# An antibody Fv on the helices and loop of a LuxR family regulator

The surface covered by the binder was a group of helices and a short connecting loop on a LuxR family transcriptional regulator from the Terrabacteria group. Charged side chains flanked a nonpolar patch, and the starting antibody Fv reached across both.

Target sequence: MGAAGFEAVAAASPATPTAPEPSLRDTLEARCAEVSAARSLSPREAEVLVYLARGFTPAYIAKSLVLSISTVRTHVRNIYRKLNVNKREELLHLIDEE

Starting design: VH: QVQLKESGPGLVAPSQSLSITCTVSGFSLKRNAVHWVRQPPGKGLEWLGIITSFGRTAYDSALMSRLSISKDNSKSQVFLKMNSLQSTDTAMYYCASDNLYFYLYIAYWGQGTLVTVSA VL: DVLMTQTPLSLPVSLGDQASISCRSSQILVEDDEDISLEWYLQKPGQSPKLLIYKVSNRFSGVPDRFSGSGSGTDFTLKISGVEAEDLGVYYCFQFFNGSFTFGGGTQLEIK

Modelled complex:
């Protein structure tokens, strides 16, 4: 039987071989929470920031949060404005600062 | 290692409410979404709804007035409630999860629980 | 809402045949240059569905290369080159677009 014989190890994305360490995820989420609070992001913007910092595209953020892509793009624009950044590299630098 | 298991009432009278619990292990509900899907006997899969990692919900538009999904992250449980059951709600009910690395697709499925609405 | 129409409803084949299953959406599933969220699942009798293809054309780990997905716009196709007995069952497409998830109606692949 085709699918029954398909043993799929829970395959990570091409860049990740196994489940990541919880402490690494917690650090990014904690930094995003700090930045969100410091810059008065809305609750939805704070959620979007976490995915944006992980490098997800607007379409995949929309799927993850079950939103329209236009709504996600609006949140991304608002995040960039509130964080005073113009591109993702600047965003990531801000998240990595203490 | 990842597992989902549905627990439901089996038999339910018409006009009553359905409650199904999905107990998960091997992943965190704080970081993963859970879908509910049903399949009437001999028929196709029907997507019912989702609860996201942040606890937001979305539902099939035709069923949304009767559906409610909630969760308890600390108990690793997701709950489906459906009101005003009719015989056409007889189906196998599945919970299924994405994986944060593969949130593009449904990665893990429960074995399902049959709910029969007897007239 | 996005409707997904699968054809055919039943596809009888002989082992070794090529099978082609169609899924058509009621609207385009993408804005601009984003990836399309379109998946294919196989459900064998008495089993839960299993993922075959994601993002239109990507085979999931462990899926044989006789399975291939393609499509764009509103038209999507799953092809199986050289059908084997373990491929029999019901195939579903599944989409996400603009806040909505939808399964296709299913296509039963069966022996003539």
């Amino acid at each position: 039987m085709g699918a029954a014989g398909f043993e799929a190890v829970a395959a990570a994305s091409p860049a990740t071989p196994t489940a990541p360490e919880p402490s690494l995820r917690d650090t990014l989420e904690a930094r995003c929470a700090e930045v969100s609070a410091a810059r008065s992001l809305s609750p939805r913007e704070a959620e979007v920031l976490v995915y944006l910092a992980r490098g997800f595209t607007p379409a995949y953020i929309a799927k993850s949060l079950v939103l329209s892509i236009s709504t996600v793009r609006t949140h991304v624009r608002n995040i960039y404005r509130k964080l005073n950044v113009n591109k993702r590299e600047e965003l990531l630098h801000l998240i990595d600062e203490e | 290692q990842v597992q989902l298991k549905e627990s439901g009432p089996g038999l339910v009278a018409p006009s009553q409410s359905l409650s199904i619990t999905c107990t998960v292990s091997g992943f965190s509900l704080k970081r993963n979404a859970v879908h509910w899907v049903r399949q009437p006997p001999g028929k196709g899969l029907e997507w019912l709804g989702i609860i996201t990692s942040f606890g937001r919900t979305a539902y099939d538009s035709a069923l949304m007035s009767r559906l409610s999904i909630s969760k308890d992250n600390s108990k690793s449980q997701v709950f489906l409630k459906m009101n005003s059951l009719q015989s056409t709600d007889t189906a196998m009910y599945y919970c299924a999860s994405d994986n944060l690395y593969f949130y593009l697709y449904i990665a893990y499925w429960g074995q399902g629980t049959l709910v029969t609405v007897s007239a | 809402d996005v409707l997904m129409t699968q054809t055919p409803l039943s596809l009888p084949v002989s082992l070794g045949d090529q099978a082609s299953i169609s899924c058509r959406s009621s609207q385009i599933l993408v804005e601009d240059d984003e990836d399309i969220s379109l998946e294919w699942y196989l459900q064998k009798p008495g089993q839960s569905p299993k993922l075959l293809i994601y993002k239109v054309s990507n085979r999931f780990s462990g899926v044989p290369d006789r399975f291939s997905g393609s499509g764009s716009g509103t038209d999507f196709t799953l092809k199986i080159s050289g059908v084997e007995a373990e491929d029999l069952g019901v195939y579903y497409c599944f989409q996400f677009f603009n806040g909505s998830f939808t399964f296709g109606g299913g296509t039963q692949l069966e022996i003539k």

Every structure and every effect on binding described here was computed, and none was measured. Residues marked HC or LC belong to the binder's heavy or light chain, and unmarked residues belong to the target. Numbering runs sequentially along each chain rather than following an antibody scheme.

At the outset, both chains gathered around the loop residue V66. The heavy chain also faced E47, Y51 and L65, while acidic residues of CDR-L1 paired with K63 and R73. Each round was compared with the parent sequence, the best design up to that point.

## CDR-H3 and the rim of the V66 patch

Round 1 made the edit HC Y101→E in CDR-H3, and with it the binder was predicted to bind the target better. The tyrosine had lain against A12, T16, P20 and R25, whereas the glutamate only grazed P17 and Y60. Nearby, HC L104 gained packing on K63 and S64, and LC E34 on P58, although HC Y103 lost S64 and LC D35 lost Y60. Shedding the ring may have let CDR-H3 settle against the helix bearing K63. The edit was carried forward.

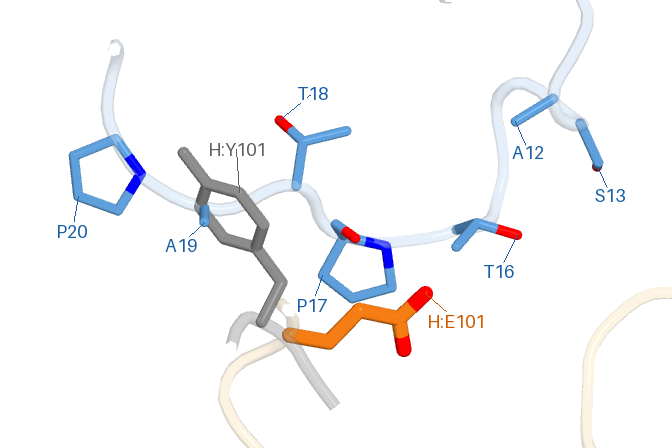
HC Y101→E beside target residues A12, T16, P17 and P20, with the old side chain in gray, the new one in orange and the target's residues in blue. Dashes in these pictures mark polar contacts in a single prediction; the text counts only contacts that most of the models share.

Following HC I50→F and LC D32→Y in round 2, the complex showed severely impaired binding in the prediction. HC I50, in CDR-H2, had packed on V66, and LC D32, in CDR-L1, had formed a salt bridge with R73. The variant could not be placed reliably on the target. Crowding at V66 and loss of the charge pair were both plausible causes, and neither edit was kept.

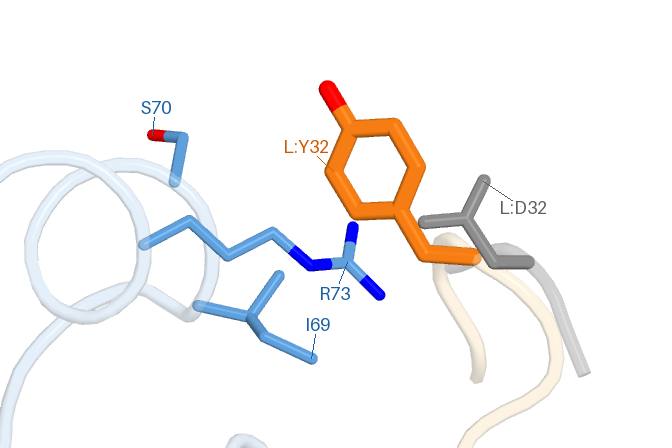
LC D32→Y near I69, S70 and R73, with the variant laid onto the earlier design's pose.

Round 3 introduced HC F102→I in CDR-H3, which left the modelled interaction essentially undisturbed. The phenylalanine had only brushed P17, T18 and Y60, and the isoleucine packed on S13. LC N98 picked up packing on S68 while LC E34 let go of P58. The ring seemed to contribute little, and the parent sequence stood.

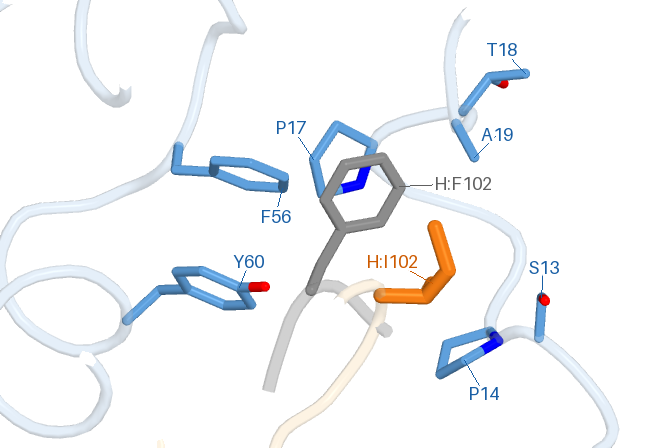
HC F102→I among target residues S13, P17, T18 and Y60.

In terms of predicted binding, round 4's pair of HC Y103→F and LC S61→K was neither a gain nor a loss. With or without its hydroxyl, the CDR-H3 ring made only glancing contact with Y60. In CDR-L2, the serine had no steady partner and the lysine scarcely reached E7. The pose shifted, but neither side chain took a firm hold, and both edits were set aside.

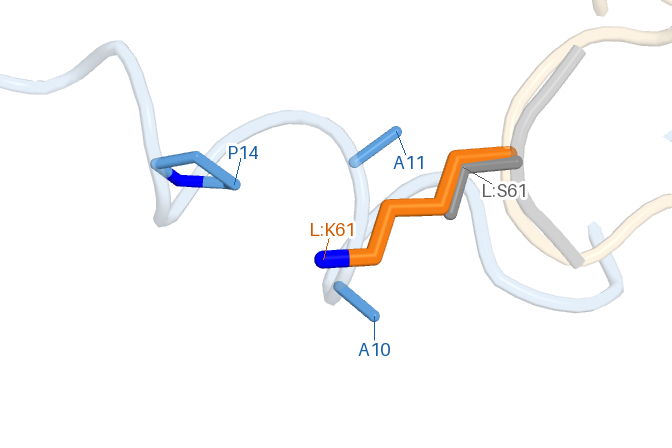
LC S61→K near A10, A11 and P14, with the old binder laid onto the new pose.

When HC I50→W was made in round 5, the binder was predicted to bind far worse. The isoleucine's packing on V66 gave way to a model with no dependable arrangement of the partners. Since this edit came alone, it suggested that the space beside V66 suited a compact aliphatic group and could not hold an indole. The isoleucine stayed.

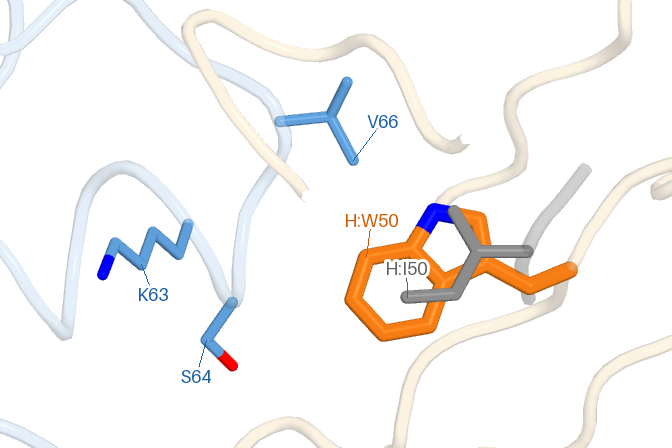
HC I50→W beside K63, S64 and V66.

## The contacts from Y51 to S68

Following HC S53→N in CDR-H2, the complex of round 6 showed about the same computed binding. Serine and asparagine each hydrogen-bonded to Y51, although the pose shifted. Either small polar group apparently served the tyrosine, and the edit was not adopted.

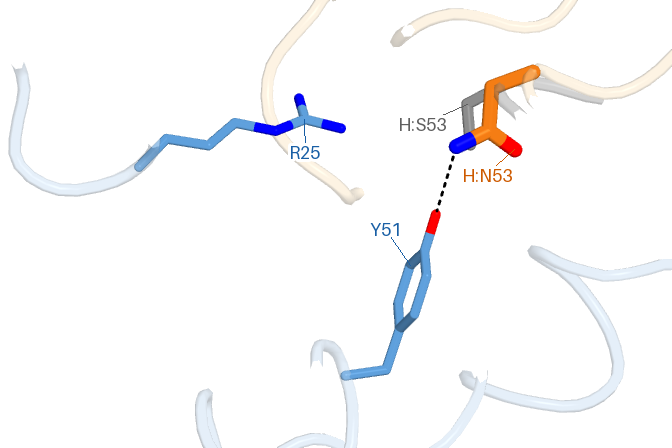
HC S53→N near R25 and Y51.

Due to HC L104→E in round 7, the predicted interaction was undermined. This CDR-H3 leucine had packed on Y60, K63 and S64. The glutamate retained Y60 and the backbone hydrogen bond to K63, but gave up the other packing and formed no salt bridge with the lysine. Added contacts from HC Y103 to K63 and S64, and from LC N98 to S68, did not make up the difference. The position probably needed nonpolar bulk against the aromatic ring and the lysine's hydrocarbon stem, and the leucine was retained.

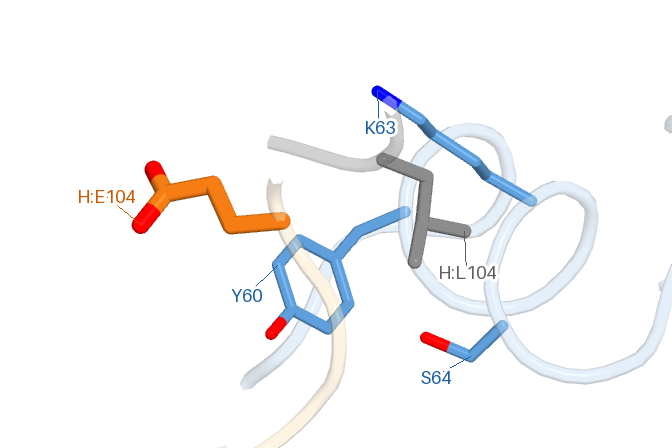
HC L104→E beside Y60, K63 and S64.

For computed binding, HC F102→M in round 8 was neither an advance nor a retreat from the parent sequence. The faint contacts with P17, T18 and Y60 dwindled to a faint one with Y60. Aromatic, branched and flexible hydrophobic residues had now fared alike here, as might be expected at an edge. The phenylalanine remained.

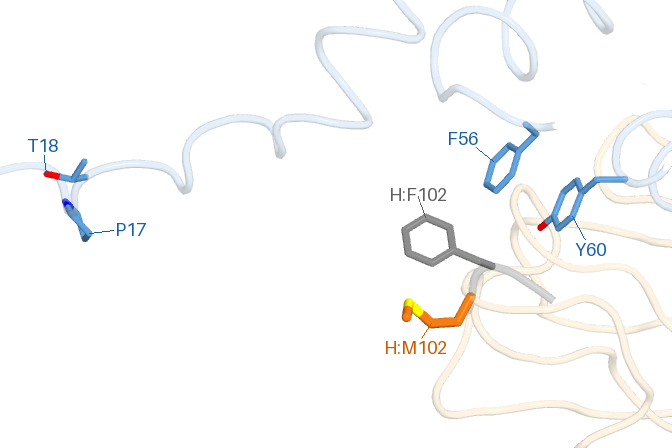
HC F102→M near P17, T18, F56 and Y60.

With LC N98→L in CDR-L3, the binder of round 9 was expected to bind about equally well. The asparagine had skimmed L67 and S68, and the leucine skimmed only S68. LC E31 gained hydrogen bonds to the backbone of I69 and S70, while LC E34 lost its packing on P58. The leucine evidently found little surface to bury, and it was not kept.

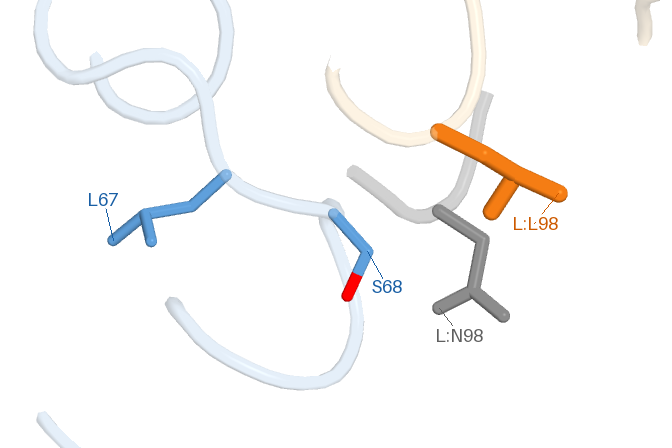
LC N98→L beside L67 and S68.

Following HC A33→N in CDR-H1, the complex of round 10 showed improved binding in the model. The alanine had made no steady contact, but the asparagine hydrogen-bonded to the backbone of S64. Backbone carbonyls near the end of a helix often lack partners, and a short amide was well suited to supply one. That bond plausibly explained the gain, despite the loss of the bond from HC S53 to Y51. The edit joined the parent sequence.

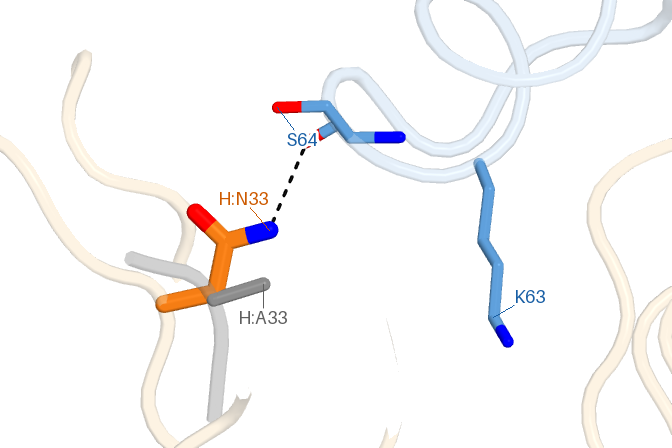
HC A33→N beside K63 and S64.

## CDR-H2 and the light chain's contacts

Round 11 combined HC I50→F with LC S37→N, and the predicted interaction was badly undermined. The isoleucine had rested on V66, and the CDR-L1 serine had packed on K63 and hydrogen-bonded to it. No trustworthy pose emerged. The ring at HC position 50 was the likelier cause, given the tryptophan result, but the asparagine could not be cleared. Both were dropped.

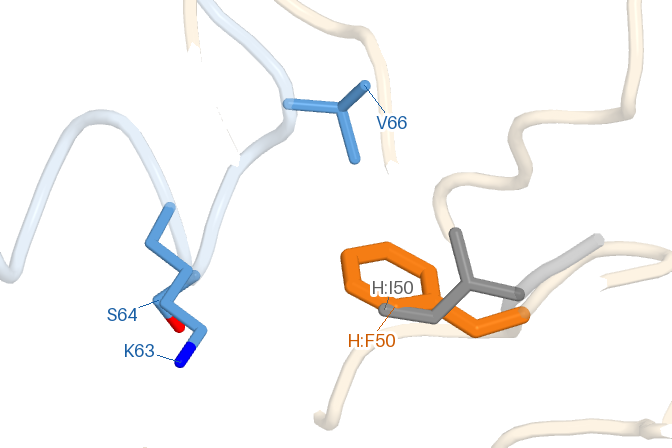
HC I50→F beside K63, S64 and V66.

In terms of modelled binding, HC R56→W with LC F96→K in round 12 was a long step backward. The CDR-H2 arginine had formed a salt bridge with E47 and packed on R44 despite their like charges. The CDR-L3 phenylalanine had covered A62, K63 and V66. The variant had no convincing pose, so the explanation remained an inference: one edit removed a charge pair, and the other put a positive charge on a nonpolar patch beside K63. Their shares could not be separated, and the parent sequence was unchanged.

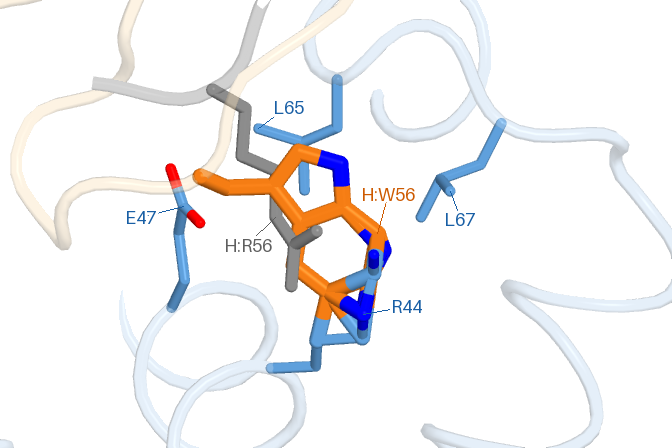
HC R56→W near R44, E47, L65 and L67.

When HC I50→W was made in round 13, on the parent sequence now carrying HC N33, the binder was again predicted to bind far worse. The packing on V66 was once more replaced by an uncertain pose. The added hydrogen bond to S64 had apparently not made the site more forgiving, and the edit was discarded.

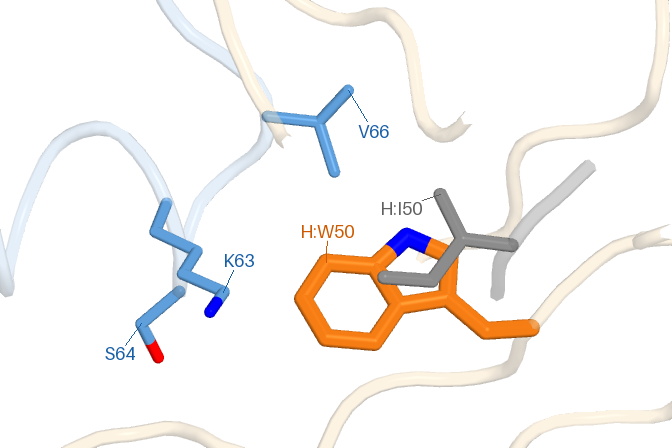
HC I50→W near K63, S64 and V66.

Following LC D32→E and LC S37→D in round 14, the complex showed improved predicted binding. The longer LC E32 preserved the salt bridge with R73 and added packing on I69 and S70. LC D37 still packed on K63, but traded the serine's hydrogen bond for a salt bridge. LC E31 also gained packing on S68 and a hydrogen bond to the backbone of I69. Extra reach and charge complementarity could each have helped, and neither edit was tested alone. Both were carried forward.

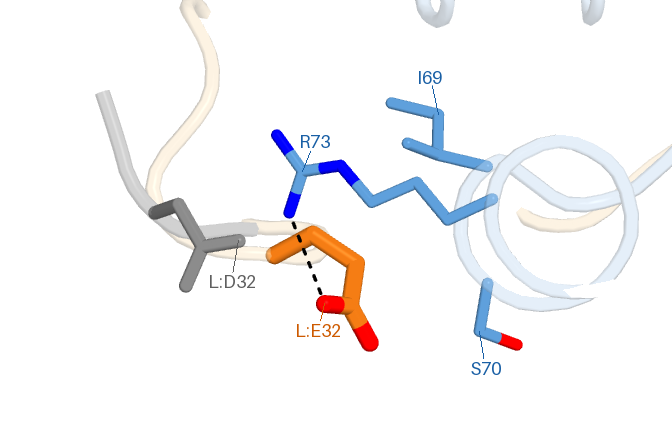
LC D32→E beside I69, S70 and R73.

Due to HC T52→N and LC N98→D in round 15, the computed interaction was greatly weakened. The CDR-H2 threonine had packed on L65, whereas the asparagine bonded to the backbone of S64, and HC N33 lost its own bond there. HC F54 also came away from L65, and HC R56 from R44. LC position 98 only grazed S68 before and after. Competition between the amides and loosened packing offered a reasonable explanation, though a cost from the aspartate could not be excluded. Neither edit was kept.

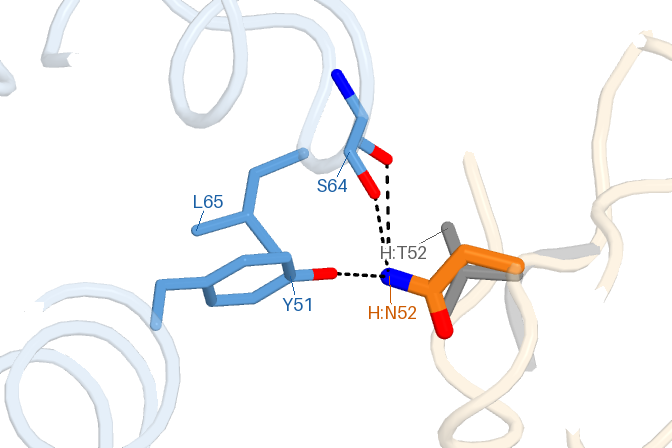
HC T52→N near Y51, S64 and L65, with the old binder laid onto the new pose.

## The interface as a whole

The best design came from round 14 and carried HC A33→N, HC Y101→E, LC D32→E and LC S37→D. It was predicted to bind far better than the starting design, with a confidently modelled interface.

Final design: VH: QVQLKESGPGLVAPSQSLSITCTVSGFSLKRNNVHWVRQPPGKGLEWLGIITSFGRTAYDSALMSRLSISKDNSKSQVFLKMNSLQSTDTAMYYCASDNLEFYLYIAYWGQGTLVTVSA VL: DVLMTQTPLSLPVSLGDQASISCRSSQILVEEDEDIDLEWYLQKPGQSPKLLIYKVSNRFSGVPDRFSGSGSGTDFTLKISGVEAEDLGVYYCFQFFNGSFTFGGGTQLEIK

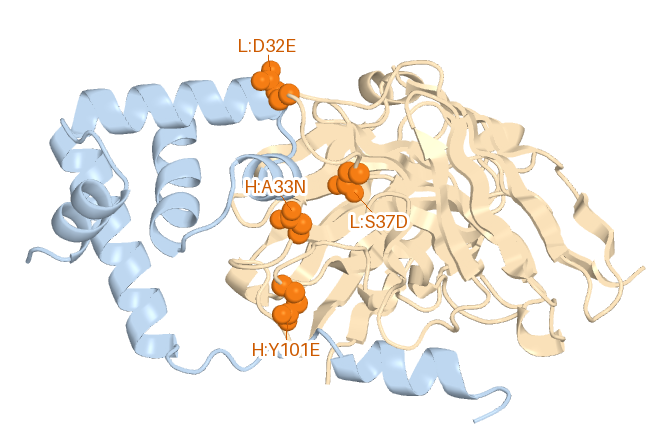
The whole final complex, with the target in pale blue, the binder in pale orange and the side chains that differ from the start as orange spheres.

The predictions favored a close-fitting nonpolar center. V66 was enclosed by the compact HC I50 and HC A58 and the rings of LC F96 and LC F101. HC T52 and HC F54 covered L65, and HC L104 lay across Y60, K63 and S64.

Around that center, the favored design matched polar groups with partners: a short amide at HC position 33 for the backbone of S64, LC D37 and LC E39 for K63, and LC E32 and LC E34 for R73. HC R56 paired with E47, and HC R31, never edited, with D26 and E29. Glutamate was preferred to tyrosine at HC position 101, while the single edits at HC positions 53 and 102 and LC position 98 made little difference.

The predictions argued most clearly against a large aromatic residue at HC position 50 and an acid at HC position 104. Paired edits gave less certain warnings against removing the charge partners of E47 or R73, placing lysine at LC position 96, or setting a second amide in competition for S64.